# Designing a nanobody against a CENP-V/GFA domain

Greasy side chains gain from being buried together, but only if their shapes fit, while polar groups need partners to repay them for leaving water. The site studied here, on a CENP-V/GFA domain-containing protein from Teratosphaeriaceae, poses both problems by mixing methionines and aromatic rings with charged residues. All structures and binding outcomes below come from computer prediction, and none was measured in an experiment.

Target sequence: MPDFPWPEATEEEATYDLHCHCGTIRYTITISPPLYAEHSAKGDQYPAVECACSWCQRNGEICVHPLSKNVKWIHGGDHRNEYYFGKKIAPHWFCKTCASTLGGDMGPLMKKMGMEERMTINLRMLKDFDRTKLKINPVTAMKEAQPKYEDYIDRLYAESNEK

Starting nanobody: QVKLEESGGGLVQAGGSLRLSCAASGRTWHFFSDGWFRQTPGKERELVAAIQWNGKKTHYADSVKGRFTISRDNAKSTVYLQMNSLKPEDTAVYYCAAIFFSFFMLYWGPGTQVTVSS

Predicted complex (target, then binder):
């Protein structure tokens, strides 16, 4: 099992269309190897990640990590809201209108580590999404990622006189 | 649970050497990249060196190229920073860092002091 959430690129790549549920945010990713086996002459297939961290588990995200330069915001890119959690280092994006979760921006953190910038992209936003066309690897190690799941019930009582 | 612990810091004379170690409890295959950062009072932490899990790609700050070497031993879940030809400018708290790139998670150790006297 690779330690990376993304494979090494090959000489084959493909471009895929994505959009949020309401359609306001439209974008493409170019990724190598291709997401679908039939898009590769060699049958290579990018293994997407089904993450078990507290955020992804609650949102059902299926992620890939393209280079930031290979993500193009075609329409409505400014219609994203941002959510920060944990150490609040990087934004997680969702649509202002339909709440679709899109992924997030790893770029500044990767640049600090001397690496090419990447984004996390939620493949559930693929045009004509079909789980059976994807190679999906579960990543159970992310259950240990901070922050772990909390129900936060005590936070609610601390903000209320009706304890 | 991921935990990072640095060791090997201390006082050394200019021109000397130190080897820092960062032991990770948990699984090193969980980390995409490991790095060493350093910080002096009143400044932001700066990257010193980084290494990918497979050891094939490294990156060094210009100020340490040719003097410092980062390496990792996956069997021991440990990352090393060999620091040679130390200068007083290298005096800082050195932090080990590890990243899960899928989820923007950055883990730090508590830091170890390196002091280089003239």
């Amino acid at each position: 099992m690779p330690d990376f959430p993304w494979p090494e690129a090959t000489e084959e790549e493909a471009t895929y269309d994505l959009h949020c549920h309401c359609g306001t945010i439209r974008y493409t990713i170019t990724i190598s190897p291709p997401l679908y086996a039939e898009h590769s002459a060699k049958g290579d297939q990018y293994p997407a990640v089904e993450c078990a961290c507290s955020w992804c588990q609650r949102n059902g995200e299926i992620c890939v990590h393209p280079l930031s330069k290979n993500v193009k915001w075609i329409h409505g890119g400014d219609h994203r809201n941002e959510y920060y959690f944990g150490k609040k280092i990087a934004p997680h994006w969702f649509c202002k209108t339909c709440a679709s979760t899109l992924g997030g921006d790893m770029g500044p953190l990767m640049k600090k580590m001397g690496m090419e910038e990447r984004m996390t992209i939620n493949l559930r936003m693929l045009k004509d999404f079909d789980r059976t066309k994807l190679k999906i690897n579960p990543v159970t190690a992310m259950k240990e990622a901070q922050p772990k799941y909390e129900d936060y019930i005590d936070r609610l009582y601390a903000e209320s006189n009706e304890k | 649970q991921v935990k990072l612990e640095e060791s090997g810091g201390g006082l050394v004379q200019a021109g000397g050497s130190l080897r820092l170690s960062c032991a990770a409890s948990g699984r090193t295959w969980h980390f995409f990249s490991d790095g060493w950062f350093r910080q002096t009072p009143g400044k932001e932490r700066e990257l010193v060196a980084a290494i990918q899990w497979n050891g094939k790609k490294t990156h060094y700050a210009d100020s340490v190229k040719g003097r410092f070497t980062i390496s990792r031993d996956n069997a021991k879940s440990t990352v090393y920073l060999q620091m040679n030809s130390l200068k007083p400018e290298d005096t800082a708290v050195y932090y080990c860092a590890a990243i899960f790139f899928s989820f923007f998670m950055l883990y730090w150790g508590p830091g170890t002091q390196v002091t280089v006297s003239s």

Residues are numbered sequentially along each chain, without an antibody numbering scheme. Each variant makes one swap in the parent, the best design so far. Swapped residues always belong to the binder.

## CDR3 near target Q146 and H65

Y107 in CDR3 donates a hydrogen bond to the backbone of target Q146. What does Y107L do?

The swap is predicted to weaken binding, and the starting design remains the parent. The variant cannot be placed on the target with confidence. Leucine lacks both the hydroxyl and the flat ring, and either loss might matter.

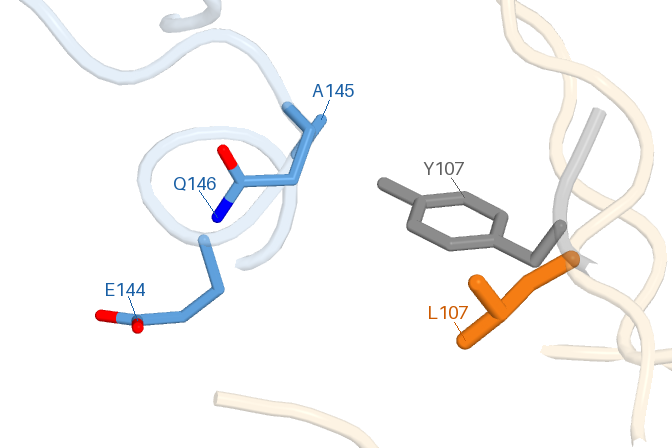
Y107L near target E144, A145 and Q146, with the old side chain gray, the new one orange and target residues blue. In every panel, a dashed line is a polar contact in that particular model; the discussion ignores those that don't recur across predictions.

S102, also in CDR3, rests against target H65. How does S102R fare?

It is expected to reduce affinity and is dropped. Again no reliable pose emerges, so the reason is a guess: a long, charged arginine may not fit where a small serine sits.

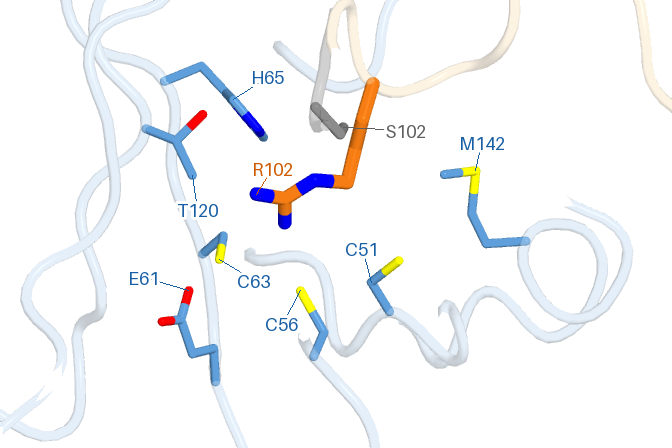
S102R near target C51, E61, C63 and H65.

## Rings and polar groups across the binding loops

H30 in CDR1 lies against target A141. What follows from the larger ring of H30W?

Predicted binding stays about level, so the parent is kept. Tryptophan meets target M1, F4 and V139, while binder Y107 loses its hydrogen bond. The gains and losses may cancel.

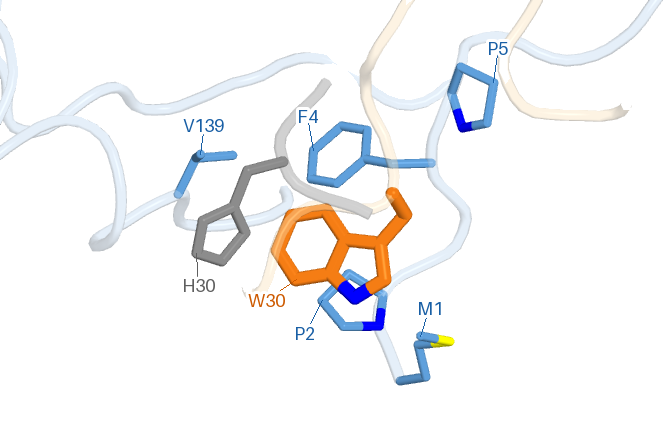
H30W near target M1, F4 and V139, with the old binder laid onto the new pose.

F104 in CDR3 contacts target H92 and M106. Does the hydroxyl added by F104Y matter?

Expected affinity hardly moves, and phenylalanine stays. Tyrosine touches target A90 and H92, binder W53 reaches target M1, and the Y107 hydrogen bond disappears. Either ring seems to fit.

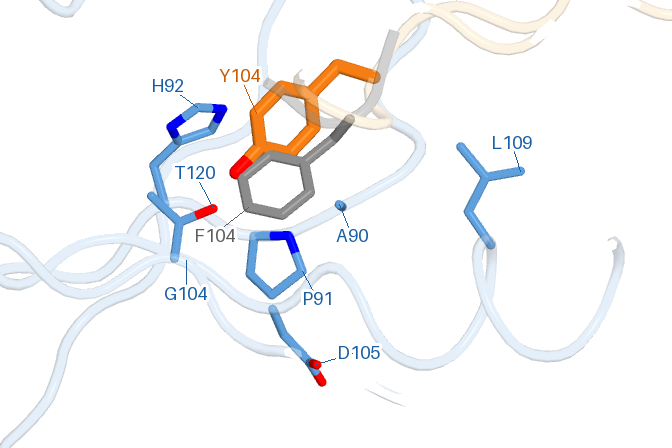
F104Y near target A90, H92 and G104.

N54 in CDR2 only grazes target E8. What happens when N54D puts a negative charge there?

The variant ties with the parent by the score and is set aside. Aspartate has no lasting target contact, which may spare it repulsion from the glutamate. Binder F100 and M105 gain contacts with target V139 and M142, respectively. The Y107 hydrogen bond is lost again without evident cost, so that bond alone probably does not explain the Y107L result.

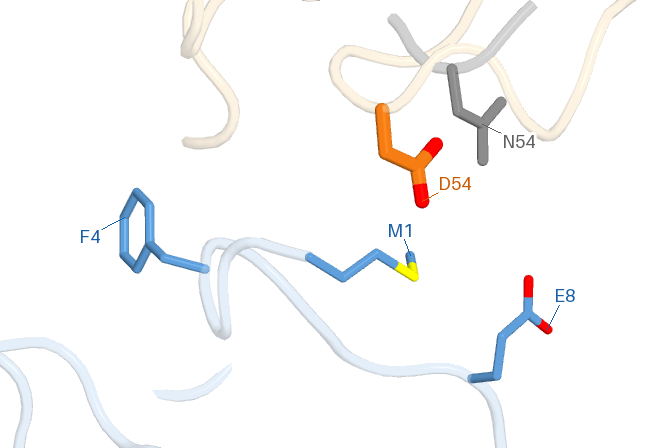
N54D near target M1, F4 and E8.

F101 in CDR3 brushes target H65 and M106. What is the effect of trading its ring for an acid in F101D?

Little change in binding is predicted, and the parent stands. The pose shifts, bringing aspartate against target M142. Binder W53 meets target W6, binder K56 meets target E8, and binder K57 forms a salt bridge with target E116. These contacts may make up for the missing ring.

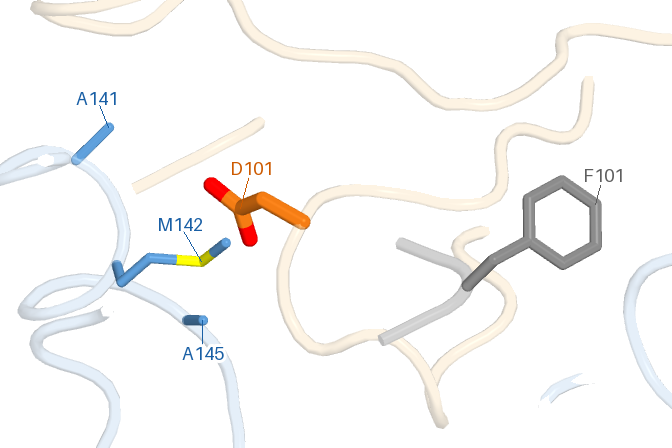
F101D near target A141, M142 and A145, with the old binder laid onto the new pose.

W53 in CDR2 leans on target F4. How does the smaller ring of W53F compare?

It is about equal by the score and is not adopted. Phenylalanine lies against target D3, binder F101 picks up target F4, and the Y107 hydrogen bond goes. Another ring covering F4 may soften the change.

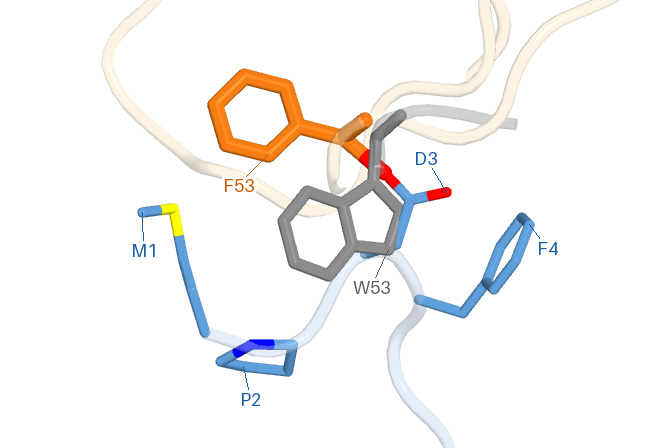
W53F near target P2, D3 and F4.

## Around the target's methionine-rich helix

G35 in CDR1 makes only slight contact with target M113. What comes of G35W?

Expected affinity is much the same, so glycine remains. The binder moves, with the tryptophan against target P2 and M115. Binder L47, A50 and W108 gain contacts with target M1, F4 and M113, respectively. So much bulk apparently rearranges the interface without improving it.

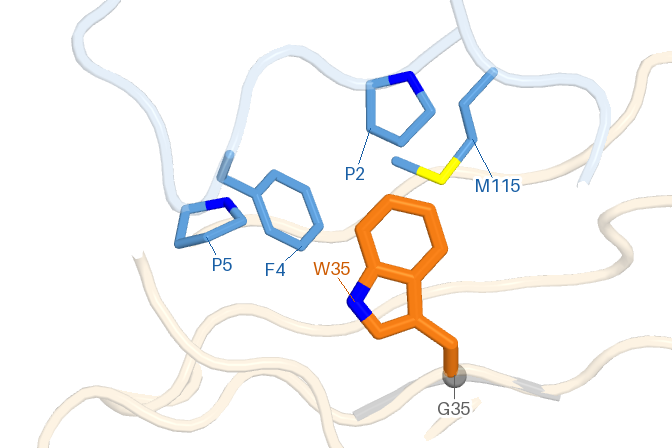
G35W near target P2, F4 and M115, with the old binder laid onto the new pose.

F101 still only skims target H65 and M106. What does F101W make of this position?

Predicted binding is essentially unchanged, and the parent is retained. Tryptophan spreads across target W6, M110, M113 and M115. These contacts look well matched and do not explain the flat result.

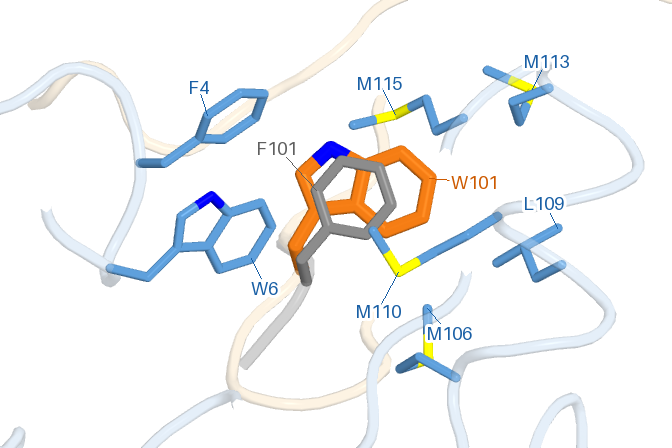
F101W near target W6, M110, M113 and M115.

S33 in CDR1 sits in faint contact with target M113 and M115. What does S33V do?

This swap is predicted to strengthen binding by a large margin, and the variant becomes the parent. Valine nestles against target M110, M113 and M115. Binder K57 also gains a salt bridge with target E116, and binder L106 meets target K112. The likely reason is that a compact, nonpolar branch fills space among methionines that offer serine's hydroxyl little. F101W reaches the same methionines with no gain, so how they are covered seems to matter.

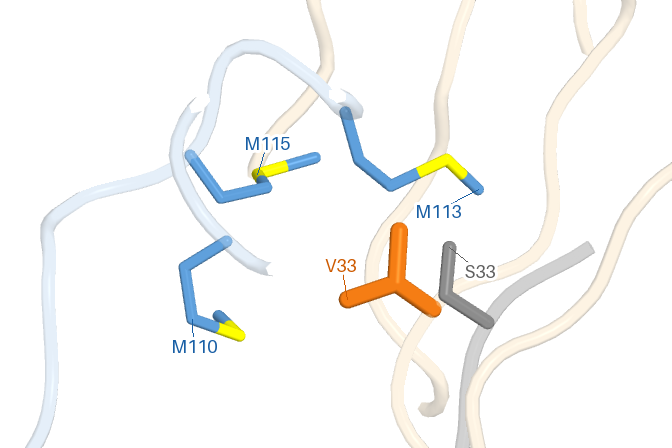
S33V near target M110, M113 and M115.

In the new parent, I99 of CDR3 presses on target L109 and M113. Does moving its branch point with I99L make a difference?

The two are close by the score, and isoleucine stays. Leucine keeps only target L109. Binder A50, F103 and L106 lose their contacts with target M113, C51 and L109, respectively. The shared nonpolar character may be enough despite the sparser packing.

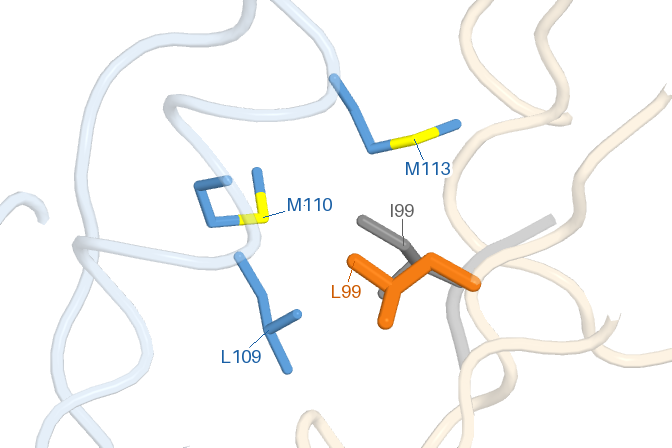
I99L near target L109, M110 and M113.

## CDR2 and CDR3 against the target's loops and strands

W53 now touches target F4 and W6 only lightly. How does W53R perform?

The variant is inferior by the score and is discarded. Arginine hydrogen-bonds to the backbone of target P2 and lies against target D3. Binder Q52 gains target F4, while binder F32 leaves target W6 for D3 and P5. Since phenylalanine was tolerated in the earlier parent, a ring may suit this aromatic stretch better than a flexible, charged chain does.

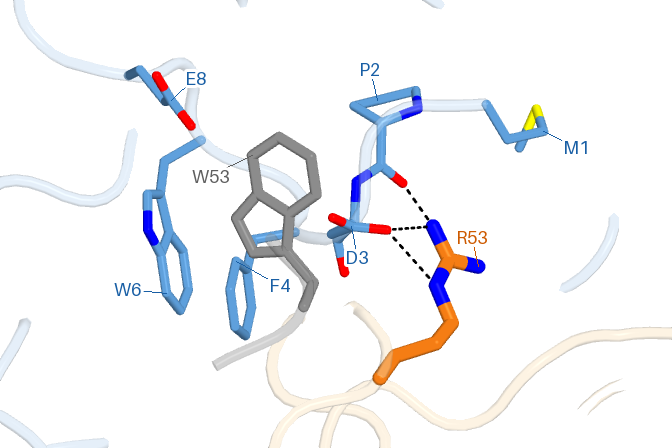
W53R near target P2, D3, F4 and W6.

F104 in this parent contacts target A90, H92, G104, D105, M106 and L109. What does F104Y do in these surroundings?

No real change in affinity is expected, so the parent holds. Tyrosine retains only target H92, and binder F103 exchanges target C51 and C53 for M106. The neighboring ring may be compensating.

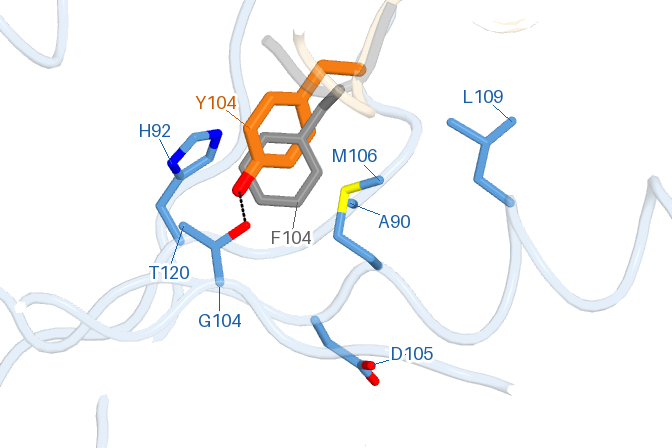
F104Y near target A90, H92, M106 and L109.

F101 here rests on target P5 and H65. What results from shrinking it with F101V?

Binding is predicted to stay similar, and the swap is not kept. Valine scarcely reaches either residue. Binder F100 loses target M142 and binder F103 loses target C51 and C53, while binder R27 gains a salt bridge with target E144. With aspartate, tryptophan and valine all tolerated, position 101 appears undemanding.

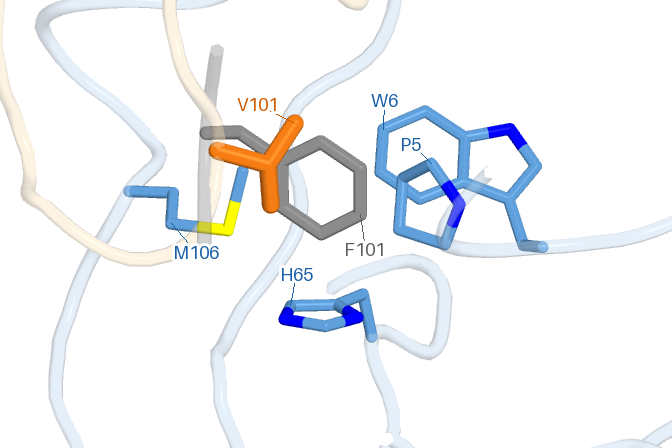
F101V near target P5, W6 and H65.

M105 in CDR3 lies against target Q146. What happens with the acidic side chain of M105E?

The swap is expected to enhance affinity, and this variant takes over as the parent. Glutamate settles against target K87. Binder F32 gains target P5, and binder F103 loses target C51. Attraction between opposite charges is a plausible cause, although the modelled contact is packing rather than a salt bridge.

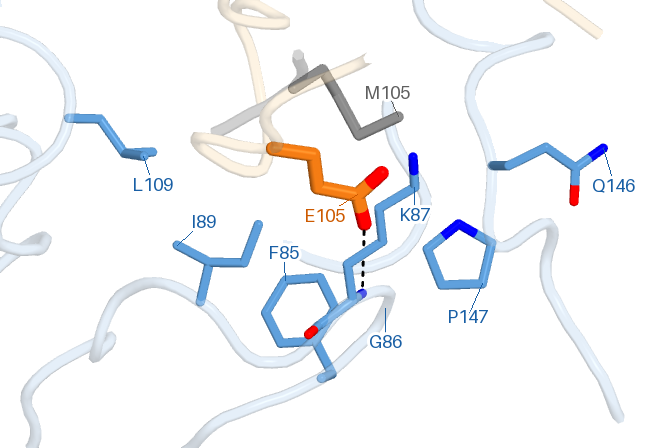
M105E near target K87, I89 and Q146.

With V33 and E105 in place, F104 touches target A90, H92, G104, M106 and T120. How does F104Y fare here?

It comes out about even by the score, and phenylalanine is kept. Tyrosine preserves the packing on target A90, H92, G104 and M106 and hydrogen-bonds to target T120. That bond may merely repay the cost of taking the hydroxyl out of water.

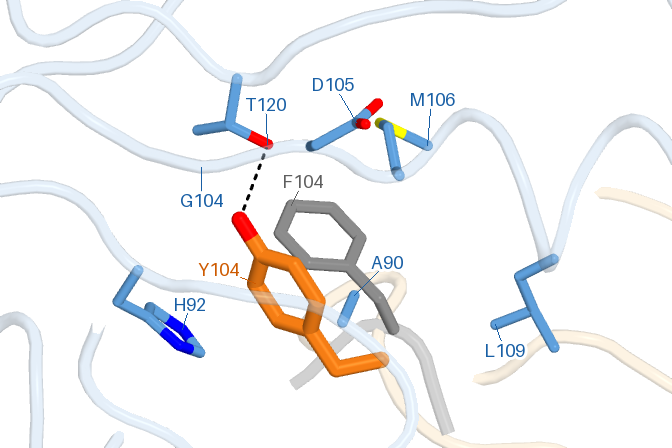
F104Y near target A90, H92, M106 and T120.

## What this target asks of a binder

The best design carries S33V and M105E. It is far superior to the starting nanobody by the score, and its predicted interface is moderately confident.

Final nanobody: QVKLEESGGGLVQAGGSLRLSCAASGRTWHFFVDGWFRQTPGKERELVAAIQWNGKKTHYADSVKGRFTISRDNAKSTVYLQMNSLKPEDTAVYYCAAIFFSFFELYWGPGTQVTVSS

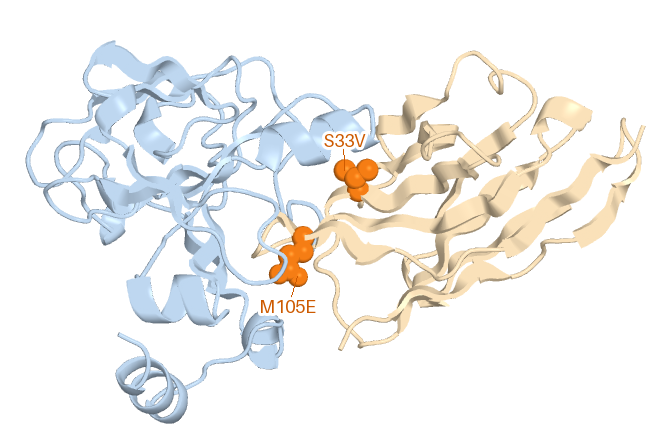
The final complex, with the target pale blue, the binder pale orange and the side chains changed by S33V and M105E shown as orange spheres.

The predictions favor nonpolar packing on the target's helix and nearby M115. A compact hydrophobic residue at binder position 33 gives the largest gain, with valine meeting target M110, M113 and M115. Binder F37, L47, A50 and I99 also cover target M113, and leucine is acceptable at position 99.

Aromatic rings carry much of the remaining interface. Binder F32 and W53 face target P5 and W6, binder F100 covers target M142 and A145, and binder F103 meets target C53 and A145. At position 104, either phenylalanine or tyrosine suits target H92. Position 101 accepts very different side chains.

Among polar residues, the predictions favor glutamate at binder position 105, beside target K87. In the final model, the backbone of binder L106 also hydrogen-bonds to that lysine, and binder Q52 and N54 hydrogen-bond to target E8.

The predictions argue against arginine at binder positions 53 and 102 and leucine at 107, so an aromatic ring, serine and tyrosine, respectively, are the safer choices. Extra tryptophans at positions 30, 35 and 101 bring new contacts but no predicted benefit. Matching size and charge to the local surface appears to count for more than adding bulk.